Redesigning a minibinder against a YbjN domain-containing protein

The target, a YbjN domain-containing protein from Corynebacterium: MTEQIPALTFERVTEAMKGFNITLWPTEDPNVGTANLNGFRVTFALLNSVLIVRADNPTDLASDSGIPTLHLAANQVNCSGFGVKAVVADREENLVVRTECDLPIAAGISDEQLTAALRGAVDEVLAGQDRVAQAAEGLLTQQDQSTENQAD

The starting minibinder, 90 residues long: GRIITIIIPIDGRYLIITIIRDDGRIIIQVQPPPDYDYYYYYYDYDNEYYFDDDYDEDERVRINVRIRVRGGVLTVIIRVRGRTYIFIFR

The site centred on target residues N36, L37 and N38, where a strand ran into a loop. The binder's third strand paired with this stretch through backbone hydrogen bonds from I28 and V30. Between them, binder Q29 lay against target I22 and L37, while nearby binder I27 reached target L37 and L126. Binder D22 and R25 formed salt bridges with the target's helical residues R119 and D123, respectively. All structures and outcomes here were computed, and none was confirmed by experiment.

In round 1, following Q29→V + Y40→D, predicted binding to the target was reduced. Besides its packing, binder Q29 had made a hydrogen bond to the backbone of target T23, which a valine side chain cannot supply. Binder Y40 had no steady partner, so position 29 was the likelier cause, although the variant could not be placed reliably on the target. The starting design remained the current lead.

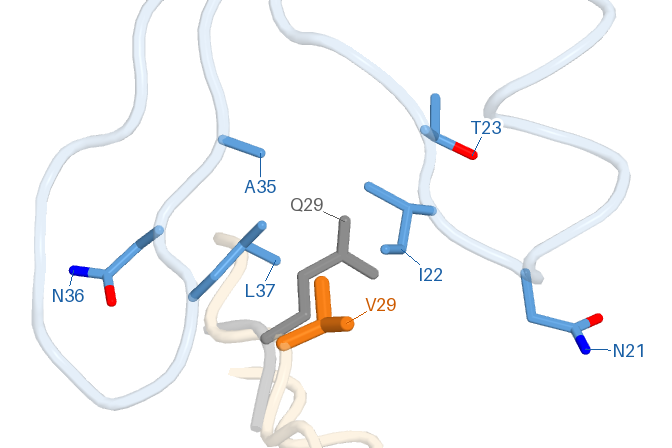
Q29→V near target I22, T23 and L37, with the old side chain in gray, the new one in orange and target residues in blue. Dashes in these pictures mark polar contacts in a single prediction; the text counts only contacts that most of the models share.

Following I28→V + Y40→D in round 2, the binder was predicted to bind about as strongly as before. Binder V28 preserved the hydrogen bonds that I28 had made to target N38. These came from the binder's main chain, which probably explained why another strand-favoring residue served equally well. Neither change was kept.

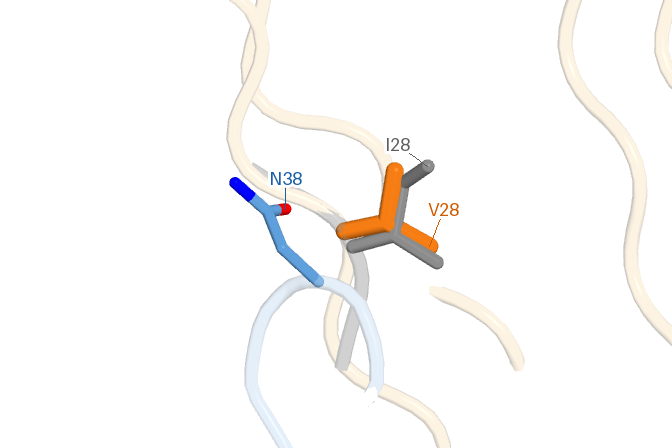
I28→V beside target N38.

In round 3, Y38→H + Y40→Q kept modelled binding roughly steady. Both positions lay in the binder's first helix, and neither had a lasting contact with the target before or after. The current lead was unchanged.

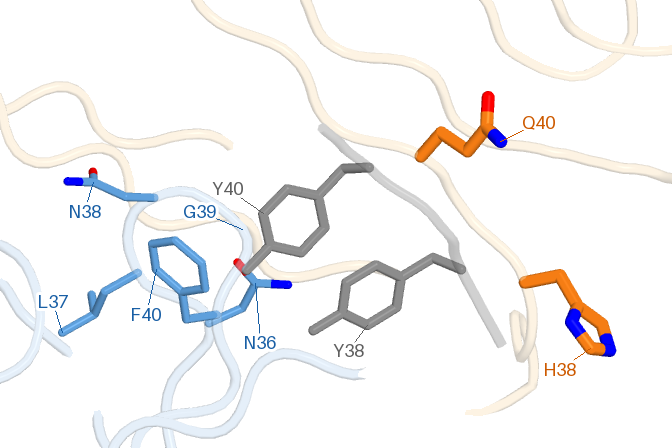
Y38→H + Y40→Q with target residues N36 to F40.

Following I27→T in round 4, predicted binding was reduced, and the change was dropped. Binder I27 had nestled against target L37 and L126. Threonine keeps the branching of isoleucine but is smaller and carries a hydroxyl, so it presumably suited these leucines less well. No dependable bound structure emerged for the variant.

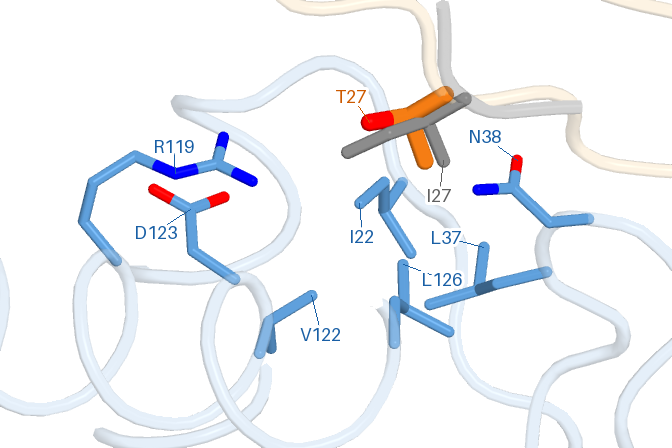
I27→T among target residues including L37, V122 and L126.

With Y40→D alone in round 5, the binder was expected to bind about as well as the current lead, which stayed in place. Neither tyrosine nor aspartate engaged the target steadily from this helix position. The result also clarified round 1, pointing to Q29→V as the source of that loss.

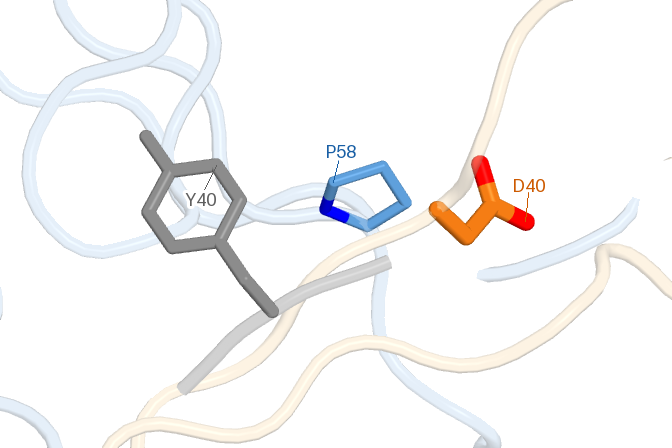
Y40→D with target P58, the old binder superimposed on the new pose.

In round 6, Y40→W + Y49→F left computed binding essentially level. Binder W40 only grazed target G39, and position 49, in the binder's fourth strand, had no regular contact with either side chain. The larger ring apparently found little to rest on, and neither change was adopted.

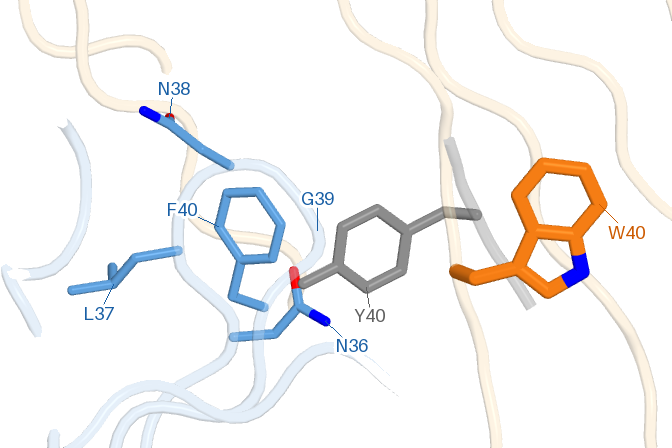
Y40→W near target residues N36 to F40.

Following I26→F + Q29→P in round 7, predicted binding was greatly reduced, and the pair was discarded. The backbone of binder I26 had been hydrogen-bonded to target N38, while binder Q29 sat within the pairing strand. Proline lacks an amide hydrogen and tends to distort strands, so it may have disturbed the pairing as well as removing glutamine's contacts. The variant had no reliable placement, and a contribution from F26 could not be excluded.

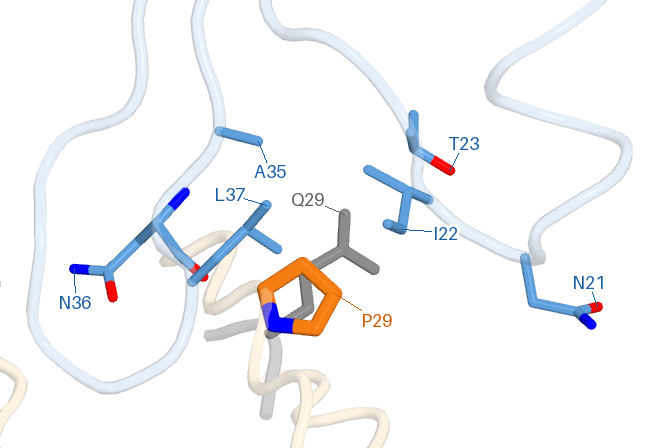
Q29→P near target I22, T23 and L37, the variant superimposed on the earlier design's pose.

After G1→E + Q31→E in round 8, the binder was predicted to bind more strongly. Binder E1 made a hydrogen bond to target N21, where glycine had offered no steady contact. In the binder's third strand, Q31 had merely brushed target T23, whereas E31 lay against target W25 and hydrogen-bonded to it, as a carboxylate can with an indole NH. Binder P33, P34 and Y36 gained packing against target W25, N36 and R41, respectively, although binder I26 lost its bond to target N38. Either change could have driven the gain, and both passed into the current lead.

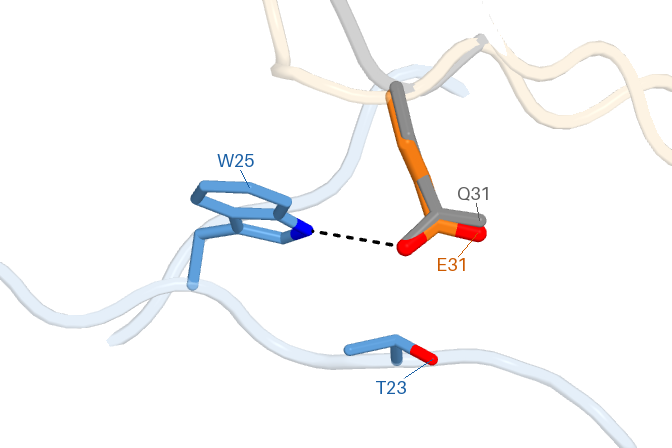
Q31→E beside target T23 and W25.

In round 9, P32→A + Y43→D sharply lowered predicted binding. These two binder loop residues had rested on the target, P32 against W25 and Y43 against N38. Alanine may have loosened the loop, while aspartate exchanged a broad aromatic surface for a charge. The two effects could not be separated, and the variant, which had no trustworthy bound structure, was set aside.

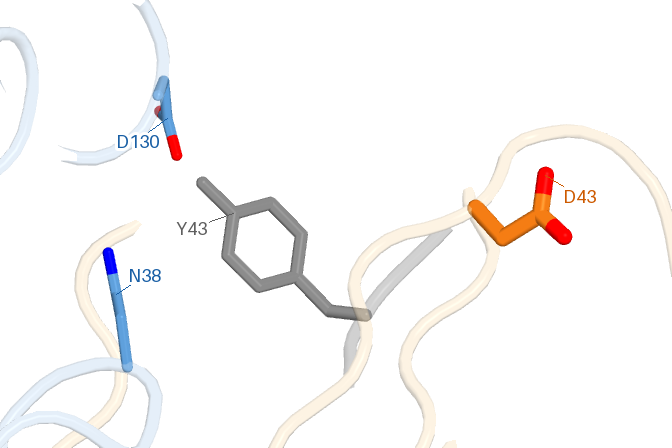
Y43→D with target N38 and D130, the variant superimposed on the earlier design's pose.

Following I26→P + V80→D in round 10, modelled binding was greatly enhanced. Binder P26 restored the backbone hydrogen bond to target N38, perhaps by stiffening the loop leading into the pairing strand. Position 80, in the binder's sixth strand, remained without a steady contact. The binder shifted, so that its E1 formed a salt bridge with target R119. Its R25 left the like-charged target R119 and gave up the bridge to D123, settling against target L126 and A127, while binder Q29 lost a bond to the backbone of target N21. Proline offered the more direct explanation but was not tested alone, and both changes were carried forward.

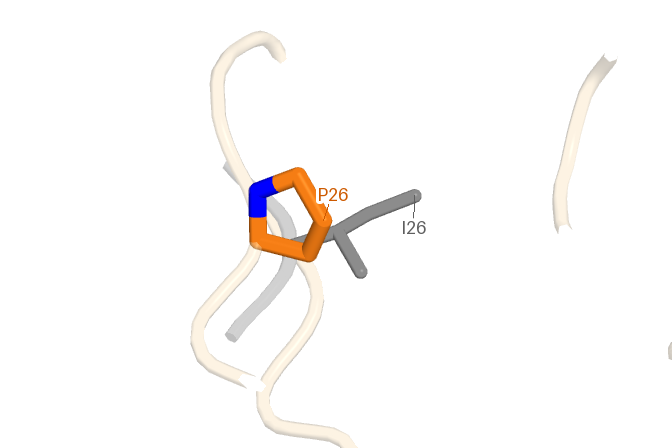
I26→P, with no target residue near enough to be shown.

Following R25→K + E31→V in round 11, the binder was predicted to bind more weakly than the current lead. Lysine kept the salt bridge that binder R25 now made with target D130, but not the packing against target L126 and A127. Valine still touched target W25 but could not hydrogen-bond to it. The bridge from binder D22 to target R119 and the backbone bond from binder V30 to target N36 also disappeared. Several losses may have added up, and neither change was retained.

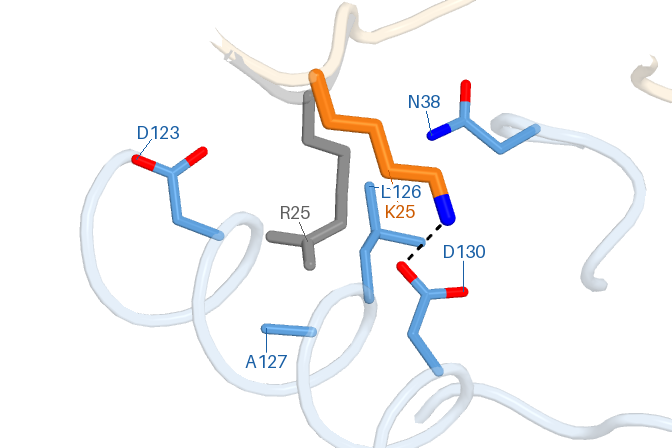
R25→K near target L126, A127 and D130.

In round 12, I20→L + P26→N lowered computed binding by a wide margin. In the binder's second strand, I20 had pressed against target I22, whereas leucine only skimmed target F20. Binder N26 lost the backbone bond to target N38, and binder R25 left target L126 and A127. Altered side-chain shape and a more flexible loop were both plausible causes. The current lead stood.

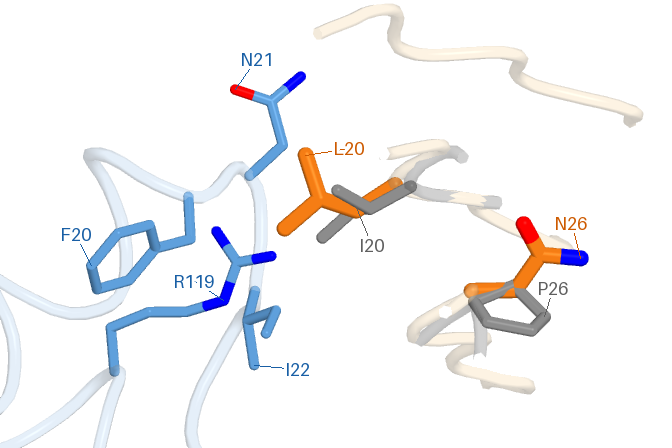
I20→L + P26→N with target F20, N21, I22 and R119.

Following Q29→D + E31→V in round 13, predicted binding was much reduced, and the pair was rejected. Binder V31 again lacked the hydrogen bond to target W25. Binder D29 kept glutamine's contacts with target I22, L37 and T23, so contacts alone did not explain why the fall exceeded that of round 11. One possibility was the cost of placing a charge against two hydrophobic side chains.

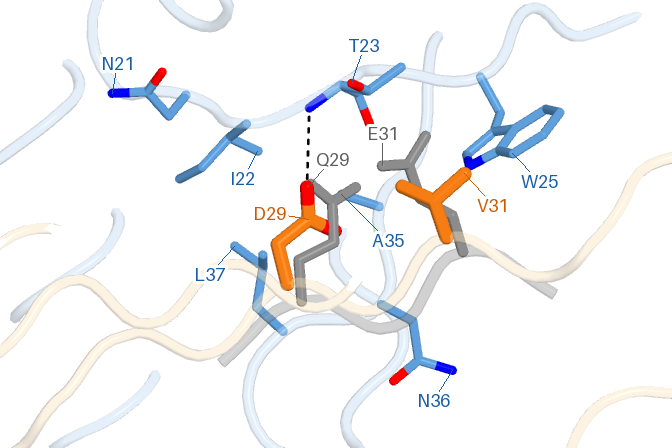
Q29→D + E31→V near target I22, T23, W25 and L37.

After E31→G + F87→I in round 14, the binder was expected to bind far more weakly. Glycine gave up both the packing and the hydrogen bond with target W25. In the binder's seventh strand, F87 had covered target N36 through G39, while the smaller isoleucine reached only N38. The binder also moved, losing the E1 salt bridge and the R25 packing. Both changes removed contact surface and may have shared the blame, and neither was kept.

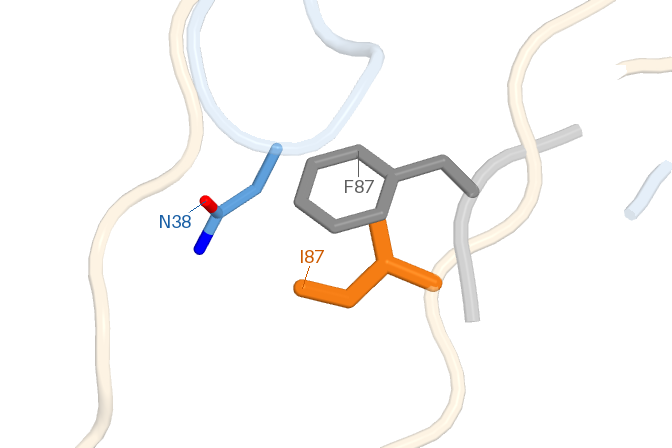
F87→I beside target N38, the old binder superimposed on the new pose.

In round 15, N64→T raised predicted binding and joined the current lead. Neither residue at this position in the binder's fifth strand had a steady target contact, so the effect was probably indirect, perhaps reflecting threonine's preference for strands. The binder shifted, bringing its P33 and Y36 against target W25 and its P34 against target N36. The gain came despite the loss of the bridge from binder E1 to target R119 and of the packing of binder R25 against target L126 and A127.

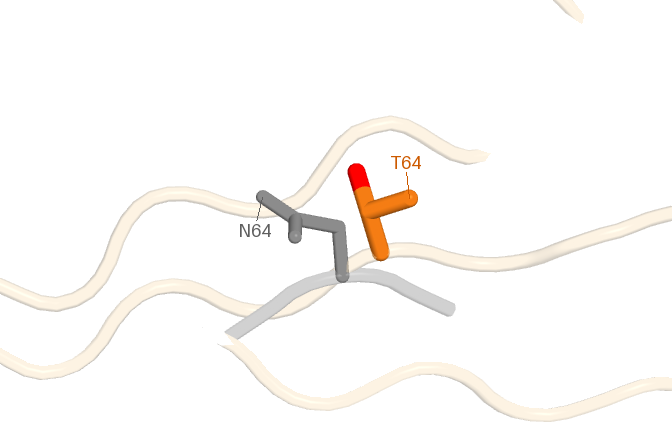
N64→T, the old binder superimposed on the new pose, with no target residue near enough to be shown.

Following Q29→I in round 16, modelled binding was greatly reduced, and the change was dropped. Isoleucine lost the hydrogen bond to target T23 and made only glancing contact with target I22, L37 and their neighbors. As the pose shifted, binder I3 left target N21, binder I27 left target L126, and binder V30 lost its backbone bond to target N36. The binder's E1 salt bridge and R25 packing returned but evidently did not compensate. Hydrophobicity alone seemed a poor substitute for glutamine's reach and polar tip.

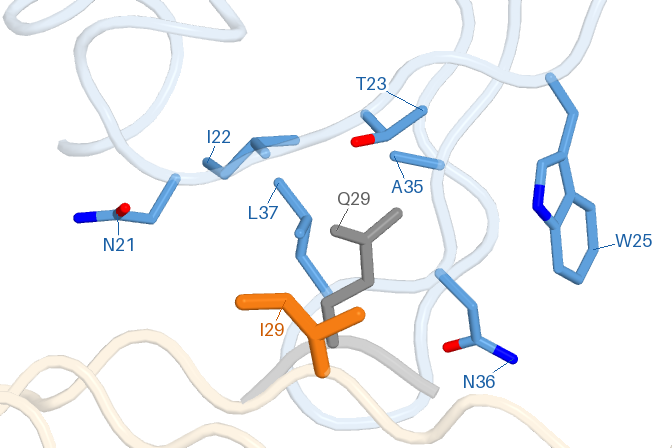
Q29→I among target residues including I22, T23, N36 and L37.

The best design was therefore the one from round 15. It carried G1→E + I26→P + Q31→E + N64→T + V80→D and was predicted to bind far more strongly than the start, with a confidently modelled interface.

Its sequence: ERIITIIIPIDGRYLIITIIRDDGRPIIQVEPPPDYDYYYYYYDYDNEYYFDDDYDEDERVRITVRIRVRGGVLTVIIRDRGRTYIFIFR

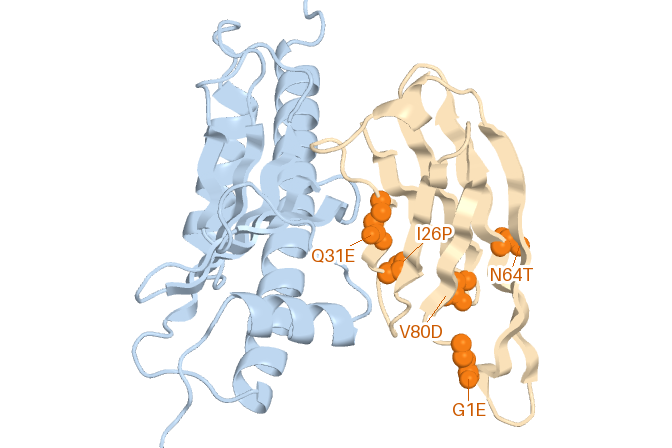
The whole final complex, with the target in pale blue, the binder in pale orange and the side chains that differ from the start as orange spheres.

Taken together, the predictions favored a binder strand that paired with target N36 and N38 through the backbone of positions 28 and 30, with either isoleucine or valine acceptable at 28. Along that strand, they favored hydrophobic isoleucine at 27 against target L37 and L126, and glutamine at 29, whose neutral side chain could both lie on target I22 and L37 and bond to the backbone of T23. Target W25 was best served by glutamate at binder position 31, supported by the rings of P32, P33 and Y36. Evidence from paired changes also supported isoleucine at binder position 20, proline at 26 and phenylalanine at 87, while binder D22 and R25 supplied opposite charges for target R119 and D130.

The predictions disfavored threonine at binder position 27, every variant that replaced Q29, and every variant that removed the hydrogen bond from E31. Changes at binder positions 38, 40 and 49 made little difference, whereas threonine at 64 was favored even without a steady contact of its own.